# Editing a minibinder against a bacterial antibiotic biosynthesis monooxygenase

Target, a bacterial antibiotic biosynthesis monooxygenase: MIVEIAELRVDPARHEEFGQALTQAVADVLSKAGGYRGHSILACMETPGRYVLQVNWETLEDHTVGFRESPAFAQWRAIIGPYFAQAPHVEHFVVKDARAN

Starting binder: QSAIERIASRFKIPLPTLRAFVRELRSLERRLREAREEHARGGEDDREEEYYAREIEHFLRILARALGVPRSEARALIALLQ

Predicted complex (target, then binder):
């Protein structure tokens, strides 16, 4: 299990529209990807228009090969990409510690 | 029947999928052009230019694979559909 962290920057004037589009794109496209294991959409309280999308993937390659090299990735980007004010910043993390309640 | 519909039928790719490739590539090309213009005006951030150039090539590779054609042919098809 790995965590994708994507920082997305959009025009603050469109943040509400973007949040809705991102939620729908996850439901329609991302959540159907092989190895998808959940997500969180975080809207930054201090910086309007700054979002962090966290995605849990079973393996790194489920994201970087399975999803990112698929036609579904084109569908995904066609929905959310028009909102980007800056190039996204994307990194991957191994969970070192987590607590379930 | 439009050109995009004919291409989708010929290559047996779902029309919504092909439309998504066309839309994304058009958007990335616009963003690359905008990033280059900003850099030419003395803008500091050529990372945007590099990012968009890489993404264009990435989406062309995906499209070429989906159509079963060389990347150069996928590029020509996108140019035709713009």
């Amino acid at each position: 299990m790995i965590v994708e962290i994507a920082e997305l920057r959009v025009d603050p004037a469109r943040h509400e529209e973007f949040g809705q589009a991102l939620t729908q794109a996850v439901a329609d496209v991302l959540s159907k990807a092989g190895g998808y294991r959940g997500h969180s959409i975080l809207a930054c309280m201090e910086t309007p228009g700054r979002y962090v999308l966290q995605v849990n993937w079973e393996t790194l390659e489920d994201h970087t090969v399975g999803f990112r090299e698929s036609p579904a990735f084109a569908q995904w980007r066609a929905i959310i990409g028009p909102y980007f004010a800056q190039a996204p910043h994307v990194e991957h993390f191994v969970v070192k510690d987590a607590r379930a309640n | 029947q439009s050109a995009i519909e004919r291409i989708a039928s010929r290559f047996k790719i779902p029309l919504p999928t092909l439309r998504a490739f066309v839309r994304e590539l058009r958007s990335l090309e616009r963003r690359l052009r905008e990033a280059r213009e900003e850099h030419a005006r003395g803008g500091e951030d050529d990372r945007e230019e590099e990012y968009y150039a890489r993404e264009i090539e990435h989406f062309l590779r995906i499209l070429a694979r989906a159509l079963g054609v060389p990347r150069s042919e996928a590029r020509a098809l996108i140019a035709l559909l713009q």

All structures and outcomes here are computed predictions, and none is an experimental measurement.

## Step 1: F21T

Binder F21, on helix 2, rests against the target's P71 and A74. As a result of F21T, predicted affinity is lost, so the starting design remains the baseline. Threonine only grazes A74, and binder T17 loses its hydrogen bond to target Q75. A small polar side chain probably cannot cover this nonpolar patch as the ring does.

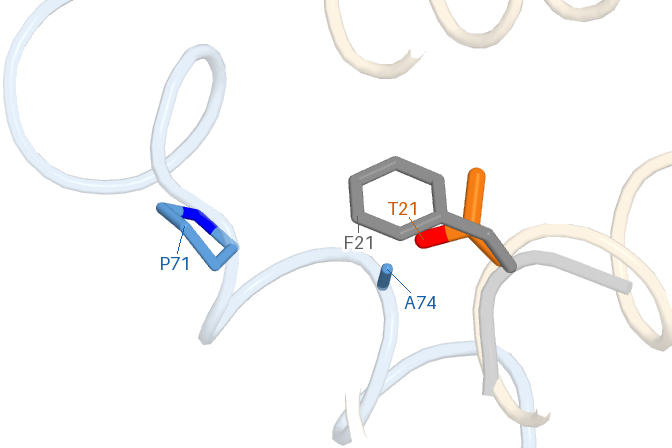
F21T beside target P71 and A74, with the old side chain gray, the new one orange and target residues blue. Only one of the repeated predictions is pictured each time, with dashes for its possible hydrogen bonds; the discussion ignores those that don't recur across predictions.

## Step 2: E24Y

Binder E24, also on helix 2, lies against target R77 and forms a salt bridge with it. When you put E24Y into the binder, modelled affinity falls sharply. Tyrosine touches R77 and A78, but the bridge is gone, as is binder A20's contact with target A74. The ring apparently cannot make up for the missing charge.

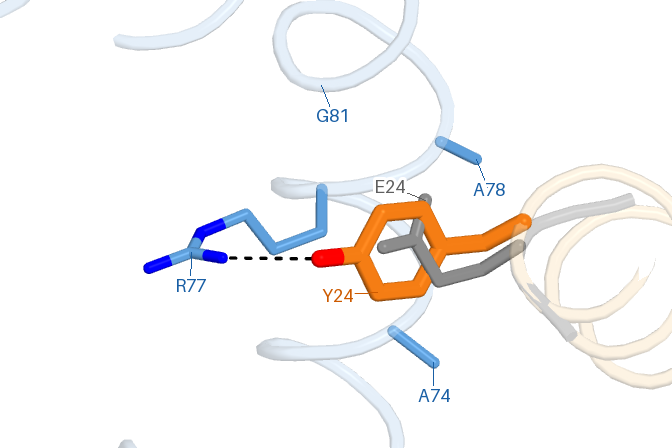
E24Y with target A74, R77, A78 and G81.

## Step 3: H58M

On helix 3, binder H58 hydrogen-bonds to the backbone of target R68 and nestles against R68, E69 and F73. Introduced into this binder, H58M is a major setback for predicted binding. The variant cannot be placed reliably on the target, so its contacts are unknown. Methionine lacks both the flat ring and the hydrogen-bond donor, and either could matter.

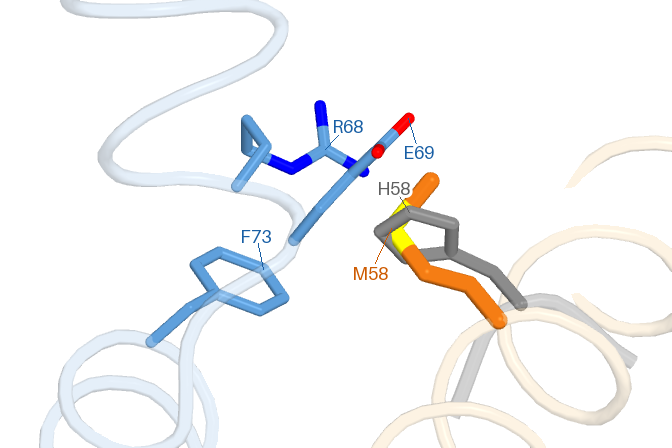
H58M with target R68, E69 and F73.

## Step 4: I62V

Binder I62, on helix 3, sits against target E69, S70 and P71. Per the model, I62V probably boosts affinity, and it joins the baseline. Valine keeps E69 and S70 but no longer reaches P71. The contacts alone don't explain the gain, though a side chain one carbon smaller may let the helix settle more comfortably.

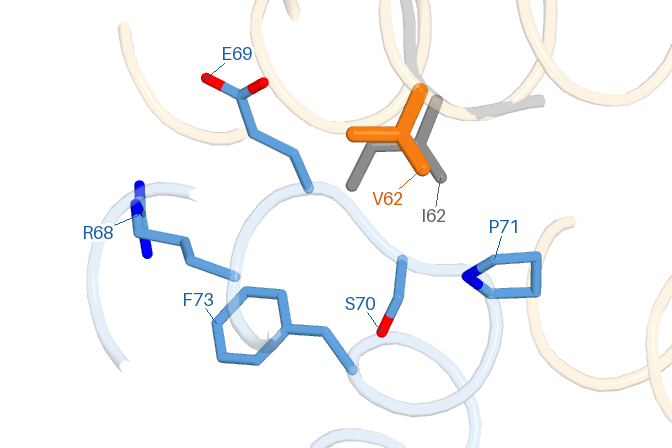
I62V with target R68, E69, S70, P71 and F73.

## Step 5: E55D

Binder E55, on helix 3, forms salt bridges with target R68 and R77. The prediction is that E55D weakens binding relative to the I62V baseline. Aspartate holds R77 but loses R68, and binder E48 slips off target Q86. The charge is unchanged, so the shorter side chain probably just cannot reach both arginines.

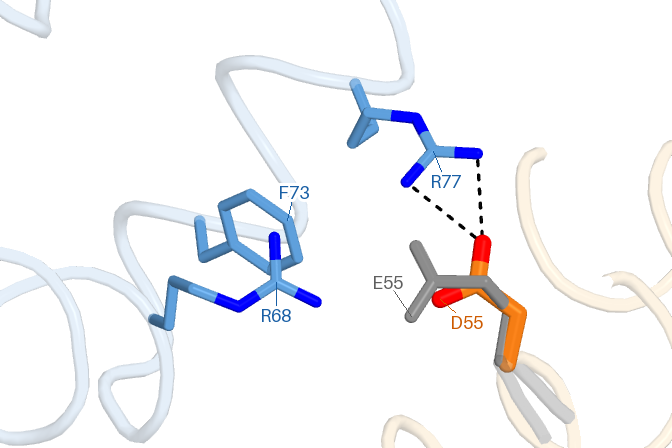
E55D with target R68, F73 and R77.

## Step 6: R31K

Binder R31, on helix 2, hydrogen-bonds to the backbone of target G81 and F84 and leans on F84. Built from the baseline, the R31K variant is predicted to be much the weaker binder. Lysine keeps those hydrogen bonds but loses the snug fit with F84. Binder R61 gains a salt bridge to target E69, while binder H58 and V62 lose touch with target E69 and S70, respectively. Arginine's broad, flat tip likely offers something that charge alone does not.

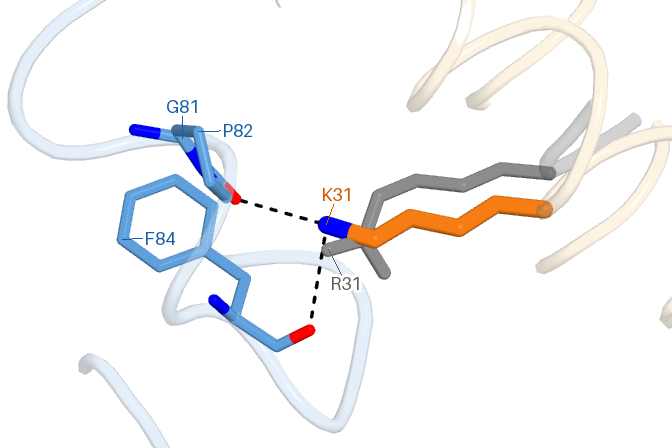
R31K with target G81, P82 and F84.

## Step 7: E24D

The baseline still has E24 paired with target R77. With E24D, a great deal of predicted affinity is lost. No trustworthy bound arrangement emerges, so there are no new contacts to read. Taken with E24Y, this suggests the position needs both a negative charge and glutamate's length.

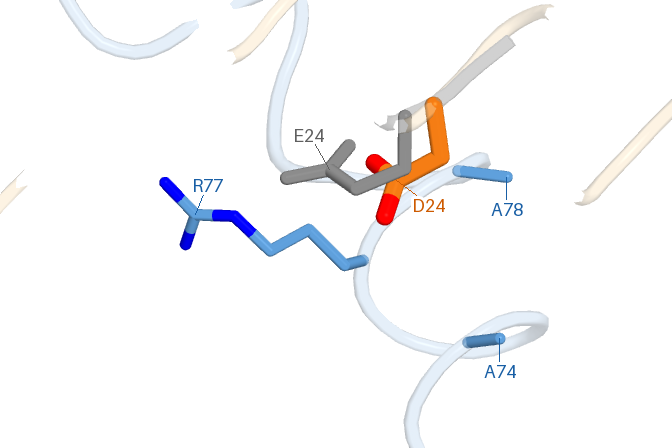
E24D with target A74, R77 and A78.

## Step 8: E55Q

Binder E55 links target R68 and R77, and glutamine is a neutral residue of similar size. Put E55Q into the binder and computed affinity falls steeply. Only a hydrogen bond to R77 remains in place of the salt bridges. Since aspartate costs less, charge seems to matter even more than reach here.

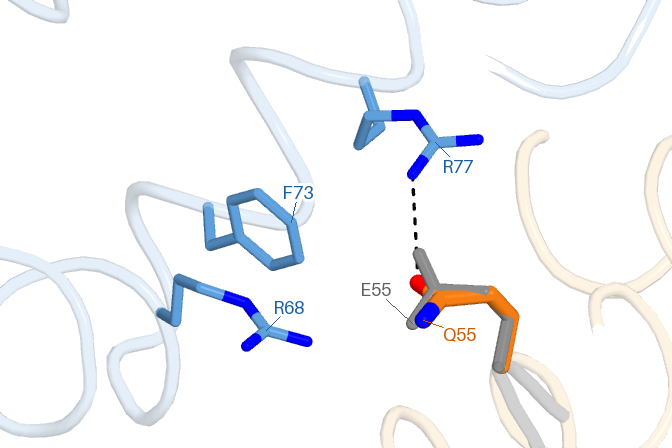
E55Q with target R68, F73 and R77.

## Step 9: S27N

Binder S27, on helix 2, has no consistent contact with the target. In this binder, S27N is an improvement for predicted binding, so the baseline becomes S27N/I62V. Asparagine just brushes target G81 and P82. Its extra length may fill a little space at the rim, though such light contact is a thin explanation.

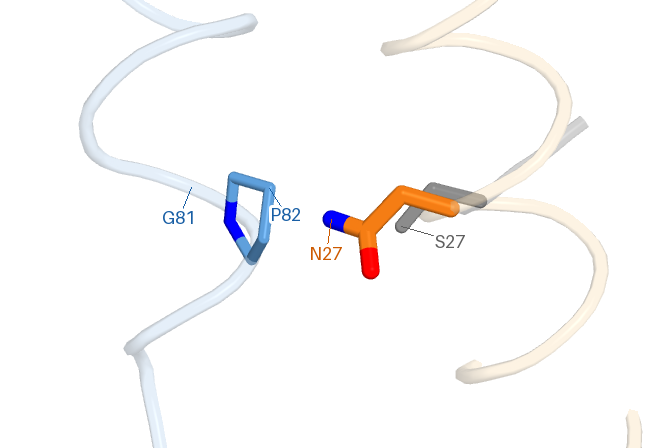
S27N with target G81 and P82.

## Step 10: A20L

Binder A20, on helix 2, fits against target A74 and Q75. Per the model, A20L probably lowers affinity a great deal. Leucine leaves both and only skims A78. Binder T17, F21 and R31 lose contacts with target Q75, P71 and P82, respectively. Binder E24 gains target A78 and G81, and binder R61 pairs with target E69. The bulkier side chain likely pushes the helix out of its seat.

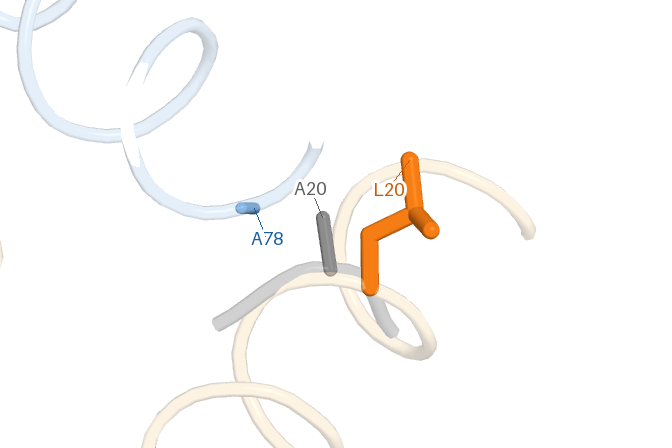
A20L near target A78, with the old binder overlaid on the new pose.

## Step 11: A66G

Binder A66, on helix 3, makes only glancing contact with target P71. Going by the model, A66G weakens binding considerably. Glycine still grazes P71, but helix 2 rearranges: binder T17 and A20 lose their hold on target A74 and Q75, while binder F21 gains Q75 and binder E24 gains A78 and G81. Glycine tends to destabilize helices, so my guess is an indirect effect through the fold.

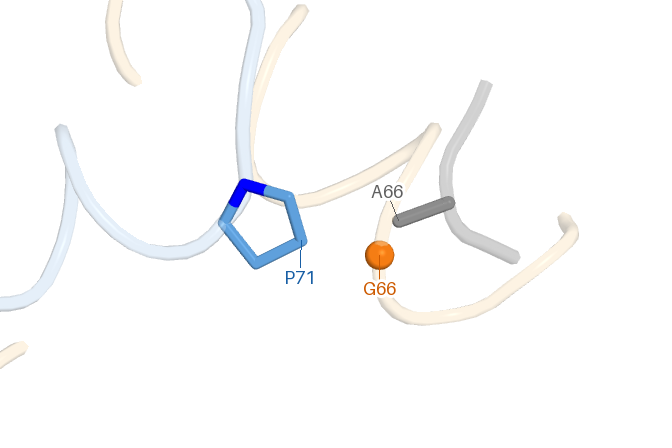
A66G with target P71.

## Step 12: R41H

Binder R41, on helix 2, makes no lasting contact with the target. Made from the baseline, the R41H variant is the weaker binder in the prediction. Histidine makes no lasting contact either. Yet binder T17 and A20 let go of the target's A74/Q75 patch, binder F21 picks up Q75 and A78, and binder E24 picks up A78. Nothing at position 41 explains this shift.

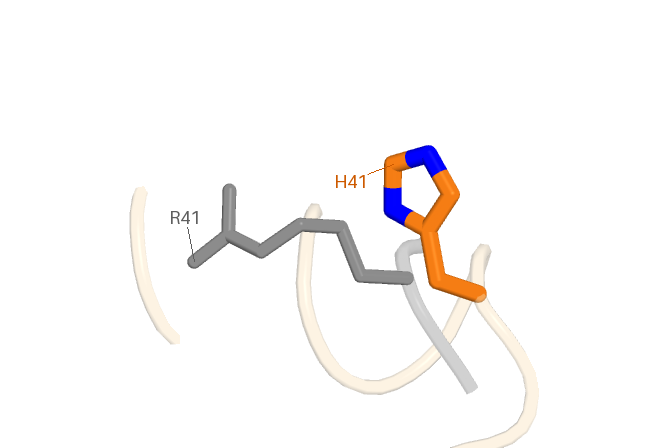
R41H, with no target residue near enough to draw.

## Step 13: R65H

Binder R65, on helix 3, forms a salt bridge with target E69. As a result of R65H, modelled affinity is lost. Histidine makes no stable contact, probably because it is shorter and mostly uncharged. The helix 2 contacts also shift just as they do with R41H, so the missing bridge may not be the whole story.

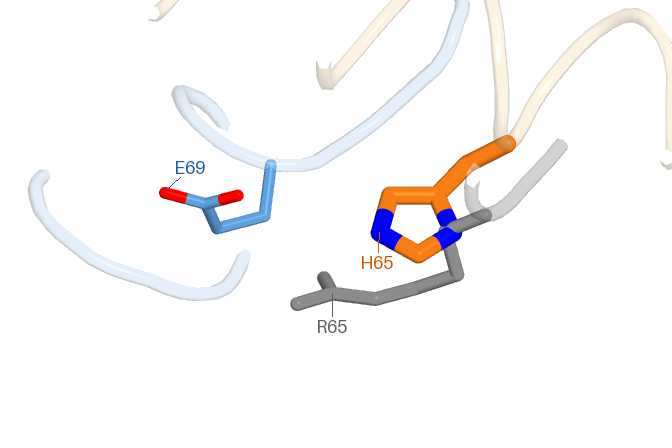
R65H with target E69.

## Step 14: R65Q

Here glutamine replaces the same R65 that pairs with target E69. When you put R65Q in, predicted affinity falls a long way. Glutamine hydrogen-bonds to the backbone of E69 and touches P71, and the same helix 2 shift appears. Both replacements give up the salt bridge, which points to positive charge, but the contacts don't explain why glutamine fares worse than histidine.

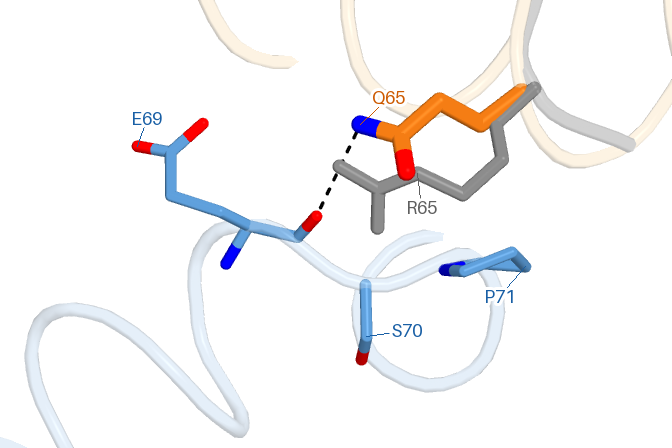
R65Q with target E69, S70 and P71, with the old binder overlaid on the new pose.

## Step 15: E55Y

This edit puts an aromatic ring where binder E55 bridges target R68 and R77. E55Y is a large setback for computed binding. Tyrosine engages neither arginine consistently, and binder E48 loses target Q86. As with glutamine, removing the negative charge is the likely problem.

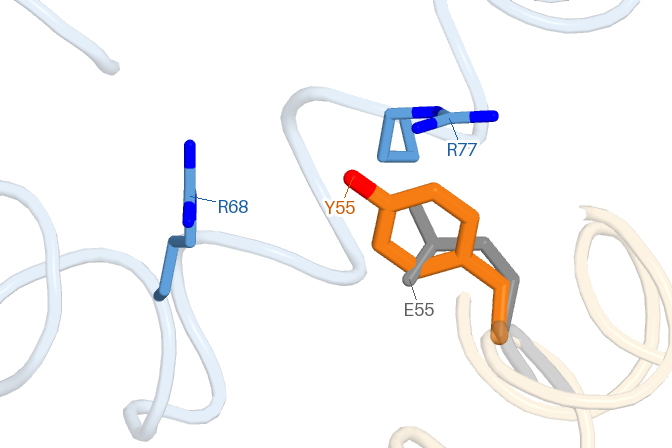
E55Y with target R68 and R77.

## Step 16: L28K

Binder L28, on helix 2, lightly touches target R77. Per the model, L28K probably lowers affinity severely. Lysine brings a positive charge close to R77, and binder E24's salt bridge to that arginine breaks, which suggests repulsion. Binder Y52 also loses its hydrogen bond to target A87, and binder H58 loses target E69. New contacts from binder T17 to target P71 and binder E24 to target A78 evidently don't compensate.

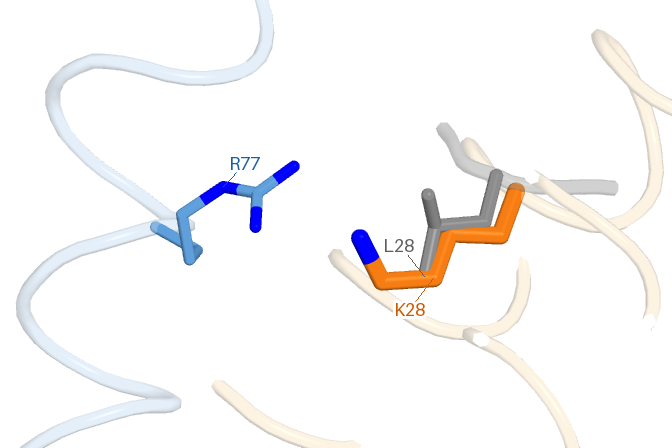
L28K with target R77.

## Step 17: Y51W

Binder Y51, on helix 3, hydrogen-bonds to target R77 and lies against A87 and P88. The prediction is that Y51W greatly weakens binding. Tryptophan keeps A87 and P88 but loses the bond to R77, probably for want of tyrosine's hydroxyl. Its bulk may also disturb the fit: binder R31, H58 and V62 lose contacts with target P82, E69 and S70, respectively, although binder R61 gains a bridge to E69.

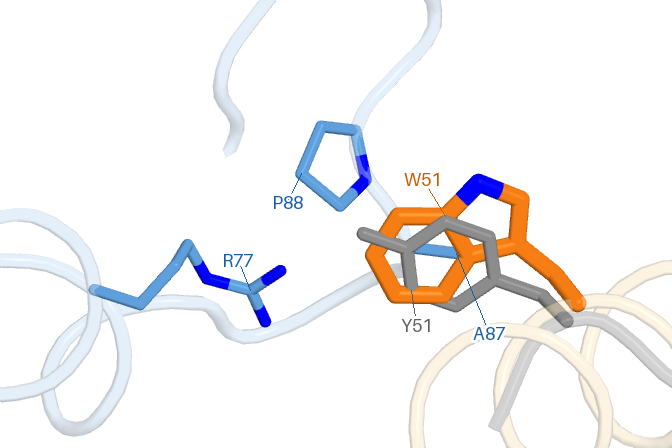
Y51W with target R77, A87 and P88.

## The best design and what this target wants

The best design is S27N/I62V, predicted to bind far better than the starting binder.

Its sequence: QSAIERIASRFKIPLPTLRAFVRELRNLERRLREAREEHARGGEDDREEEYYAREIEHFLRVLARALGVPRSEARALIALLQ

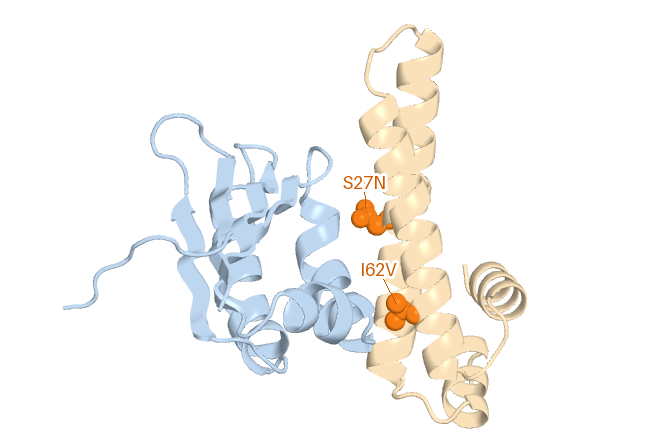
The final complex, with the target pale blue, the binder pale orange and the side chains changed from the start as orange spheres.

The predictions favor a binder organized around target R77. Use glutamate at binder positions 24 and 55, where both charge and length appear to count and E55 also reaches target R68. Keep tyrosine at 51 for its hydrogen bond to R77, and avoid a positive charge at 28.

Around that center, the model prefers binder R31 against the target's G81 to F84 stretch, binder H58 against target R68, E69 and F73, and binder R65 paired with target E69. The target's P71/A74/Q75 patch suits a small residue at binder position 20 and an aromatic ring at 21. Binder F59, E48 and Y52 also make contacts, but no step tests them.

The predicted gains come from modest size changes: valine at binder position 62 and asparagine at 27. Avoid shortening or neutralizing the salt-bridge partners, adding bulk at 20 or 51, or putting glycine at 66. Even a position away from the interface, such as 41, can cost predicted affinity.